User: The target is a YHS domain-containing protein from Alphaproteobacteria: MRSLFLRLTSLALLAAPLPAAAQAANSPAPEISVEADHLAARGYDVTAYFLQGRPLRGSKAHQTQYKGATWQFASAAALAKFKADPAVYEPQFGGYCAWAVSQGYIAPGDPEQWKIVDGKLYLNFNARAKELWEADQDDAIRRGQANWPKVLTNNQNN

The starting minibinder is: MLKQLYKAMQKLAKRILKKRKGKDRKKDEVAFEIMEDVYKRYAKPDEKAKRRFEQLKDLYKKHFKK

Which site are we considering?

Reply: It spans the target's leucine-rich N-terminal stretch and a mixed aromatic and charged surface farther along the chain. All structures and binding effects here are computed predictions, not experimental findings. Each mutant is compared with the reference, the best design so far. Mutations are always in the binder.

User: What do L2F in helix 1 and V30M, I34F and D37Y in helix 2 do?

Reply: The starting binder has no reliable placement, so the old contacts are unknown. The set is expected to hurt. The mutant also lacks a dependable pose, leaving the loss unexplained.

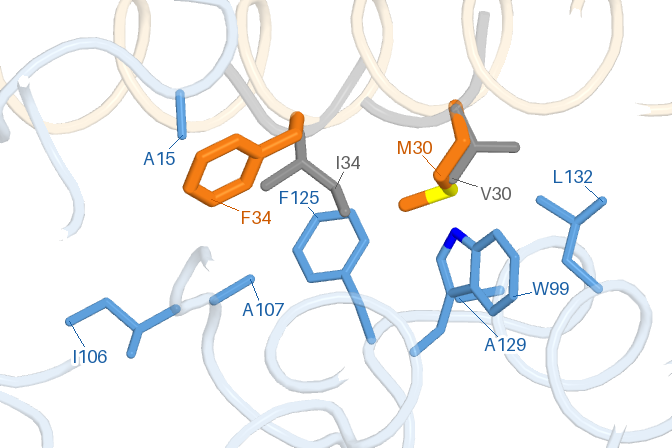
I34F and V30M near target W99 and F125, with old side chains gray, new ones orange and target residues blue, as throughout. Here and below, any dashes link polar atoms that lie close in one sampled model; the discussion ignores those that don't recur across predictions.

User: What about K27E, E33N, I34L and Y42I, all in helix 2?

Reply: Again, the original contacts are unknown. Predicted binding is about the same, and placement stays uncertain.

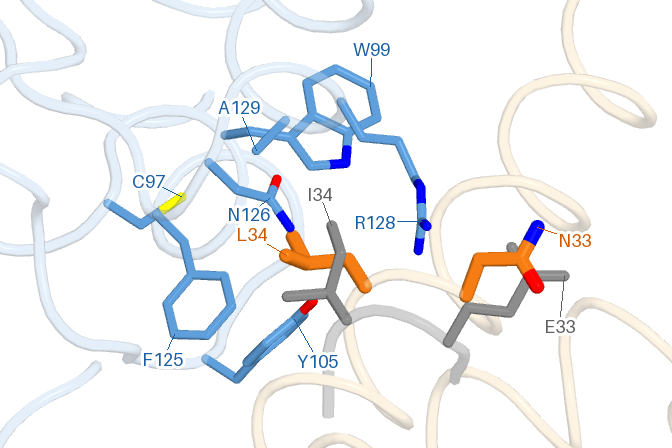
I34L and E33N near target W99, F125 and R128.

User: And A31K?

Reply: This helix 2 alanine has no established partner. The mutant ties in silico, and the lysine yields no trustworthy pose.

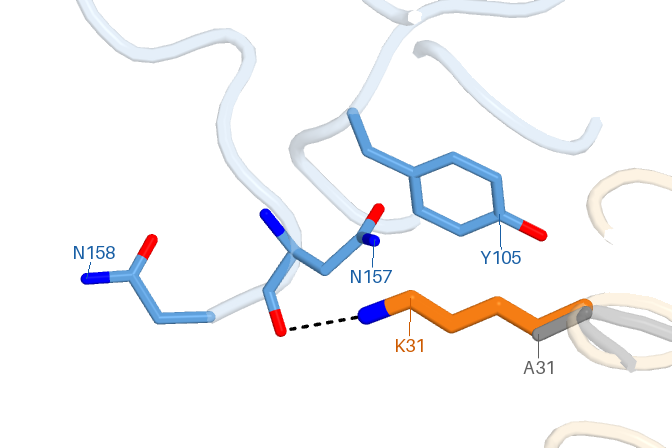
A31K near target Y105.

User: Does reversing a charge with R41E matter?

Reply: R41, late in helix 2, has no known contacts. No real change is predicted, and docking remains unresolved.

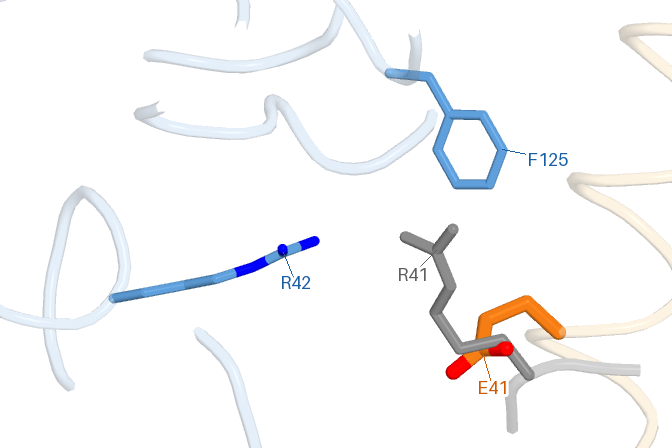
R41E near target R42 and F125.

User: How about the aromatics E33W and V38F?

Reply: Neither original helix 2 residue can be placed against the target. The pair is expected to be neutral, and the larger rings settle no pose.

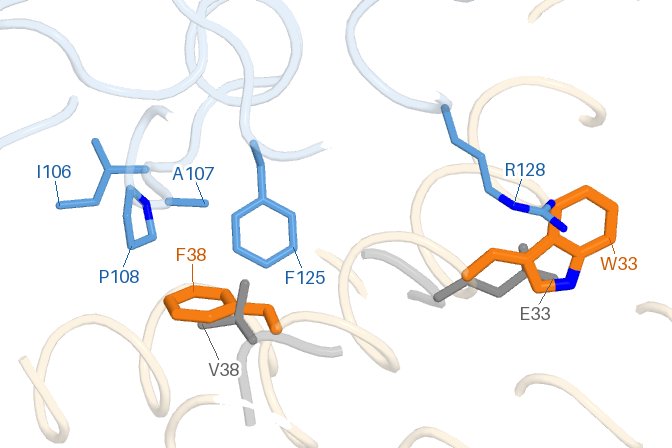
V38F and E33W near target P108, F125 and R128.

User: And M35D?

Reply: Partners for this helix 2 methionine are unknown too. The mutant performs much like the starting design in silico and is still unplaced.

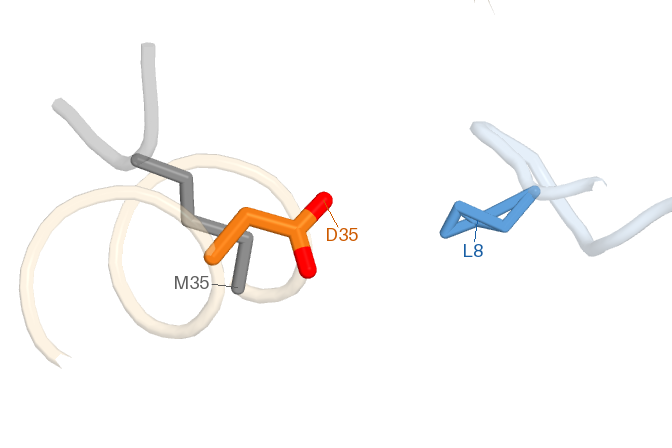
M35D near target L8.

User: What does K27E do alone?

Reply: K27 has no defined contact. This mutation brings a predicted gain and becomes the reference. A credible pose emerges, with E27 against target W99. Target R143 is nearby, so an acid plausibly fits better than lysine. The three accompanying mutations may have masked this earlier.

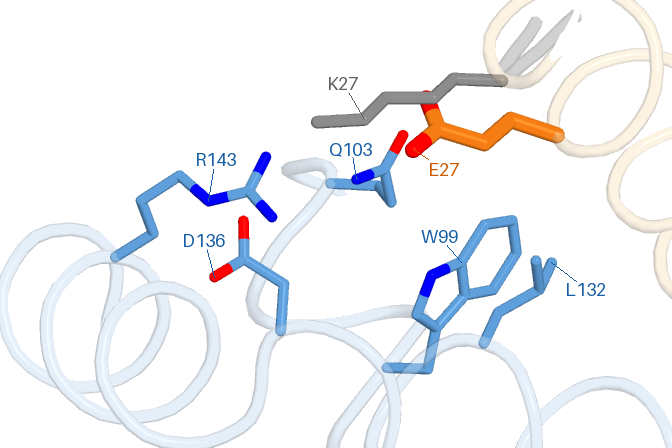
K27E near target W99, Q103 and R143.

User: What about R41K?

Reply: Binder R41 rests on target F125. Predicted binding hardly moves, so R41 stays. Lysine keeps that contact but lies near the similarly charged target R42. Binder E27 trades W99 for a salt bridge to R143, I34 moves from F125 to R128, and R15 hydrogen-bonds to Q103. These changes may offset each other.

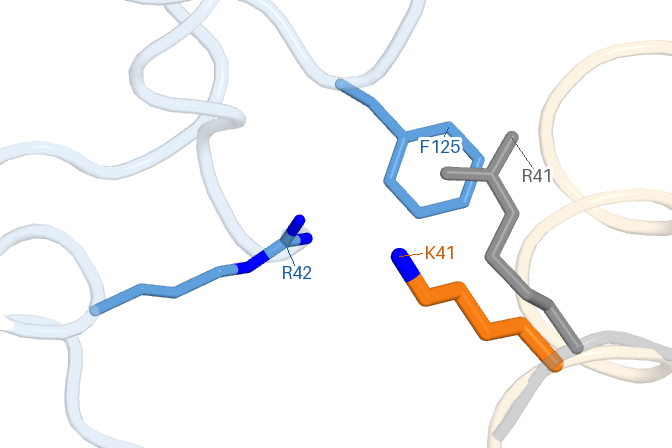
R41K near target R42 and F125.

User: And E29D, V30K, I34E and Y42M in helix 2?

Reply: Binder E29 forms a salt bridge with target R128. V30 lies against W99, R128 and L132, and I34 against W99 and F125. Y42 contacts P108 and hydrogen-bonds to E35. The result is a large predicted loss, with no reliable pose left. Putting charges into hydrophobic contacts is a likely cause, though no mutation is isolated.

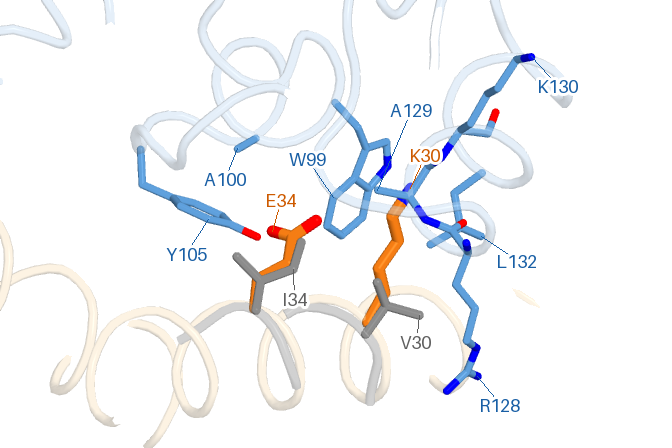
I34E and V30K near target W99, R128 and L132.

User: What happens with K26E and A31S?

Reply: In helix 2, K26 grazes target L132, while A31 only brushes W99 and Y105. The pair far outperforms the reference in silico and replaces it. E26 settles against L132, and S31 lies against Y105 and hydrogen-bonds to it. Serine adds a hydroxyl with little bulk, and glutamate may suit the vicinity of target R128. Their shares cannot be separated.

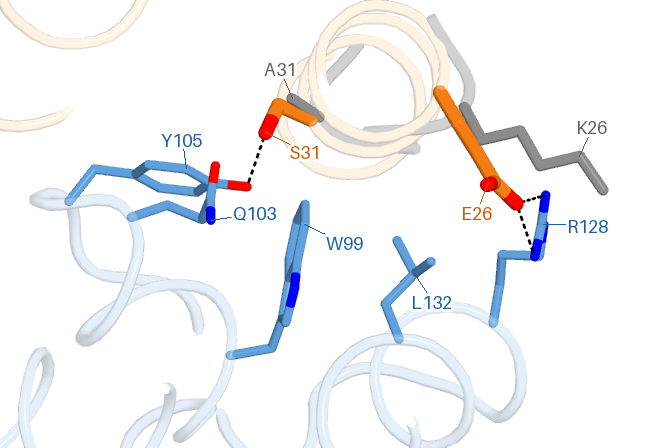
A31S and K26E near target Y105, R128 and L132.

User: How about K3R, D24E, D37E and K48E?

Reply: Binder K3, in helix 1, hydrogen-bonds to the backbone of target A25, and D37 rests on F125. D24 in helix 2 and K48 in helix 3 have no lasting partners. The set is expected to help and is carried forward.

R3 lies against A22, N26 and N154, E37 keeps F125, E48 skims P19, and E24 stays free. The pose shifts: binder Y6 gains L18, K11 gains G104, and K7 hydrogen-bonds to the T153 backbone, while M1 leaves I106 and Q4 loses its backbone bond to L152. Reseating helix 1 may explain the gain, but no single mutation can be credited.

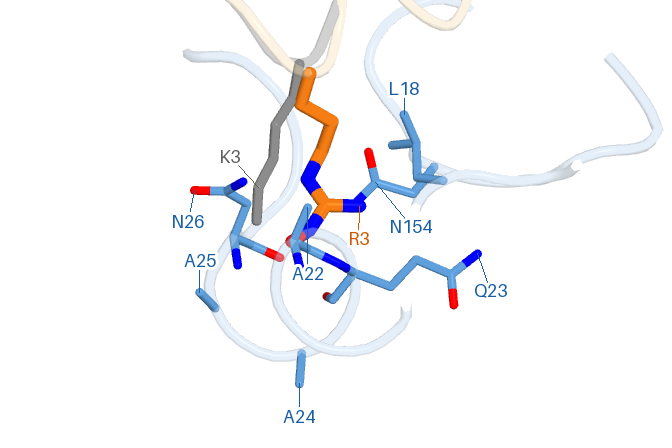
K3R near target A22, A25, N26 and N154.

User: And K18A with H63E?

Reply: These residues, in helices 1 and 3, make no persistent target contact. The prediction is essentially unchanged, so the reference stands. Neither replacement engages the target, which probably explains the tie.

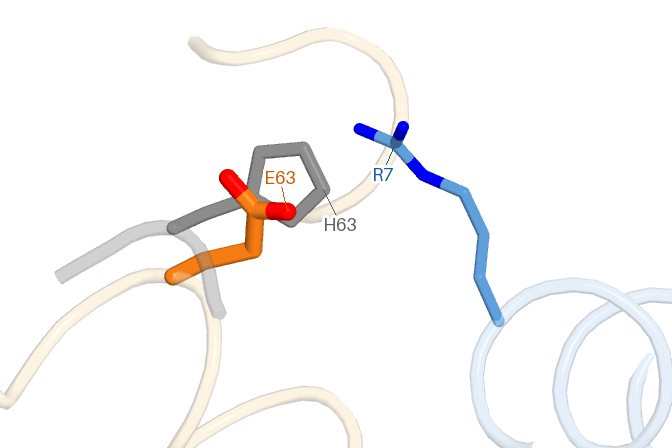
H63E near target R7.

User: What do Q4L and E27T do?

Reply: Binder Q4, in helix 1, touches target A29 and I106. E27 now lies against W99 and Q103 and pairs with R143. The mutant underperforms badly in silico. L4 keeps its partners and adds L152, but T27 retains only W99. Binder K11 also leaves G104, and K23 loses its salt bridge to D136. Short, neutral threonine cannot replace the bridge to R143, a likely cause, though Q4L may contribute.

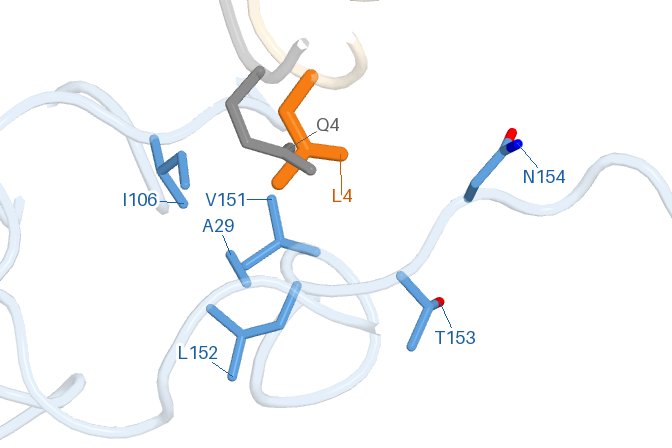
Q4L near target A29, I106 and L152.

User: And K65L, in the binder's tail?

Reply: K65 has no stable target partner. The mutation gives a predicted loss. Leucine finds no partner either, yet binder Y6, K11 and Q55 lose target L18, G104 and L13, respectively. Local contacts do not explain these distant effects.

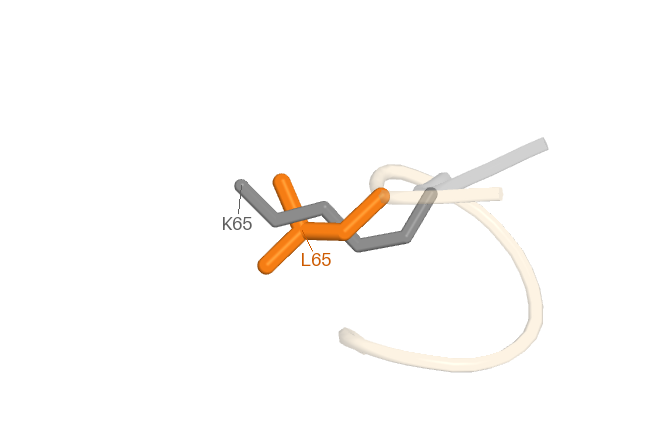
K65L, with no target residue close enough to draw.

User: What about L17F, E27R, I34S and L59A?

Reply: Binder L17, in helix 1, touches target L11. E27 holds W99, Q103 and R143, I34 sits against W99 and F125, and L59 in helix 3 has no steady partner. Together they are expected to hurt greatly, and the pose becomes unreliable. Arginine may repel R143, and serine gives up hydrophobic bulk, but the blame cannot be assigned.

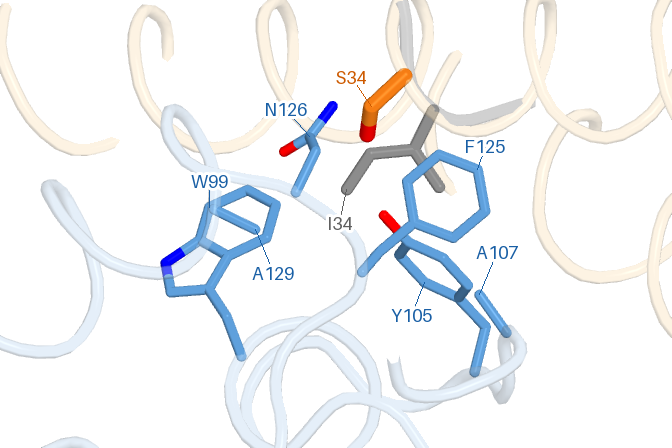
I34S near target W99, Y105 and F125.

User: What does L59A do alone?

Reply: L59 makes no lasting contact with the target. The mutant underperforms in silico, though less than the previous combination. A59 also stays clear, but the pose shifts. Binder Y6, K7 and K11 lose target L18, T153 and G104, while Q4 regains its L152 backbone bond. Leucine may support the binder's own helix packing.

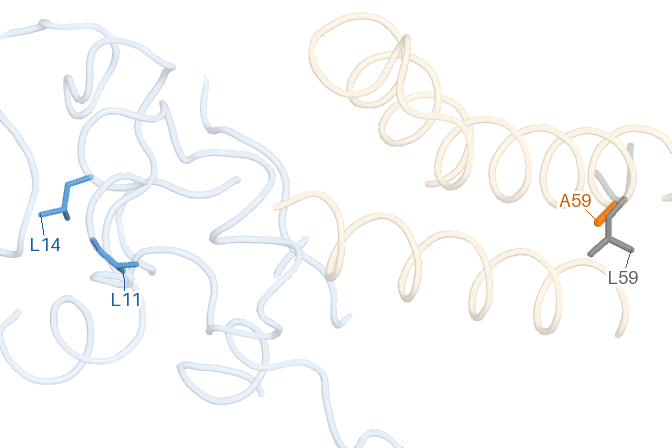
L59A near target L11 and L14.

User: And R3K, E26K, E27K and S31A?

Reply: Binder R3 touches target A22, N26 and N154, and E26 touches L132. E27 engages W99, Q103 and R143, while S31 contacts W99 and hydrogen-bonds to Y105. Restoring the starting residues causes a large predicted loss.

K3 contacts A22 and A25, and K26 keeps L132. K27 retains only W99, and A31 just grazes Y105. Binder Y6 gains A22, but K7, K11 and M35 lose T153, G104 and Y105. Losing the salt bridge and serine hydrogen bond probably matters, consistent with the earlier predicted gains.

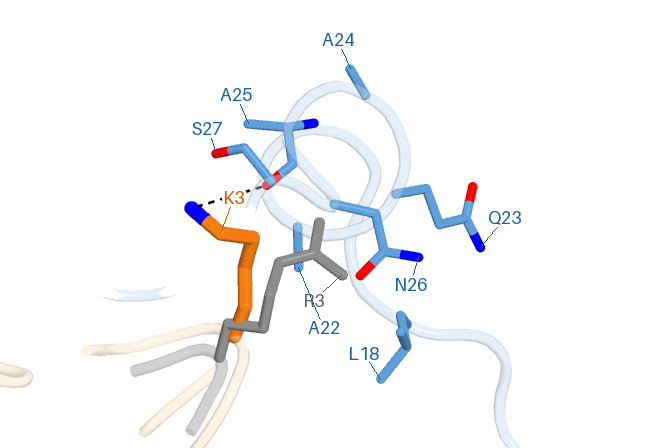
R3K near target A22, A25 and N26.

User: Which design comes out best?

Reply: It carries K3R, D24E, K26E, K27E, A31S, D37E and K48E, and far outperforms the start in silico, with a confidently modelled interface: MLRQLYKAMQKLAKRILKKRKGKEREEDEVSFEIMEEVYKRYAKPDEEAKRRFEQLKDLYKKHFKK

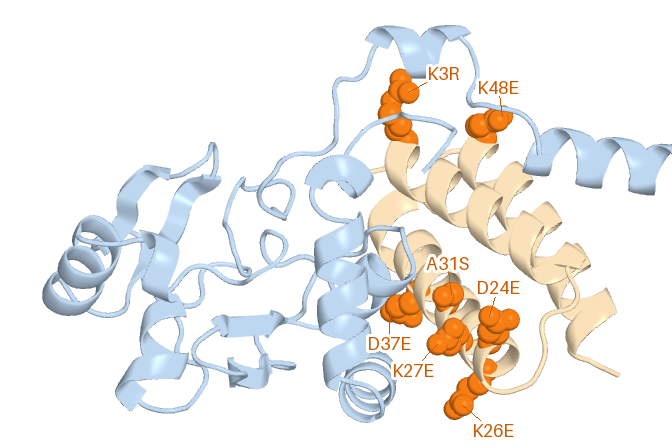
The final complex, with the target pale blue, the binder pale orange and side chains differing from the start as orange spheres.

User: What does this target want from a binder?

Reply: The predictions favor a helix 2 that covers target W99, Y105 and F125 with hydrophobic side chains at binder positions 30, 34, 35 and 38. Glutamate at 27, facing R143, has the most direct support. Glutamate at 26 and a small hydrogen-bonding serine at 31 are favored as a pair. Around them, binder K23 and E33 form salt bridges with target D136 and R128, Y42 hydrogen-bonds to E35, and position 41 accepts arginine or lysine.

Helix 1 adds polar contacts, with binder K7, Q10, K11 and R15 hydrogen-bonding to the target backbone, while Y6 and L17 meet target leucines. Arginine at 3 is favored as part of its set.

The predictions argue against a positive charge at 27 and, from combined mutations only, against threonine there or charged and small polar residues in place of V30 and I34. They also favor keeping L59 and K65, although neither steadily touches the target.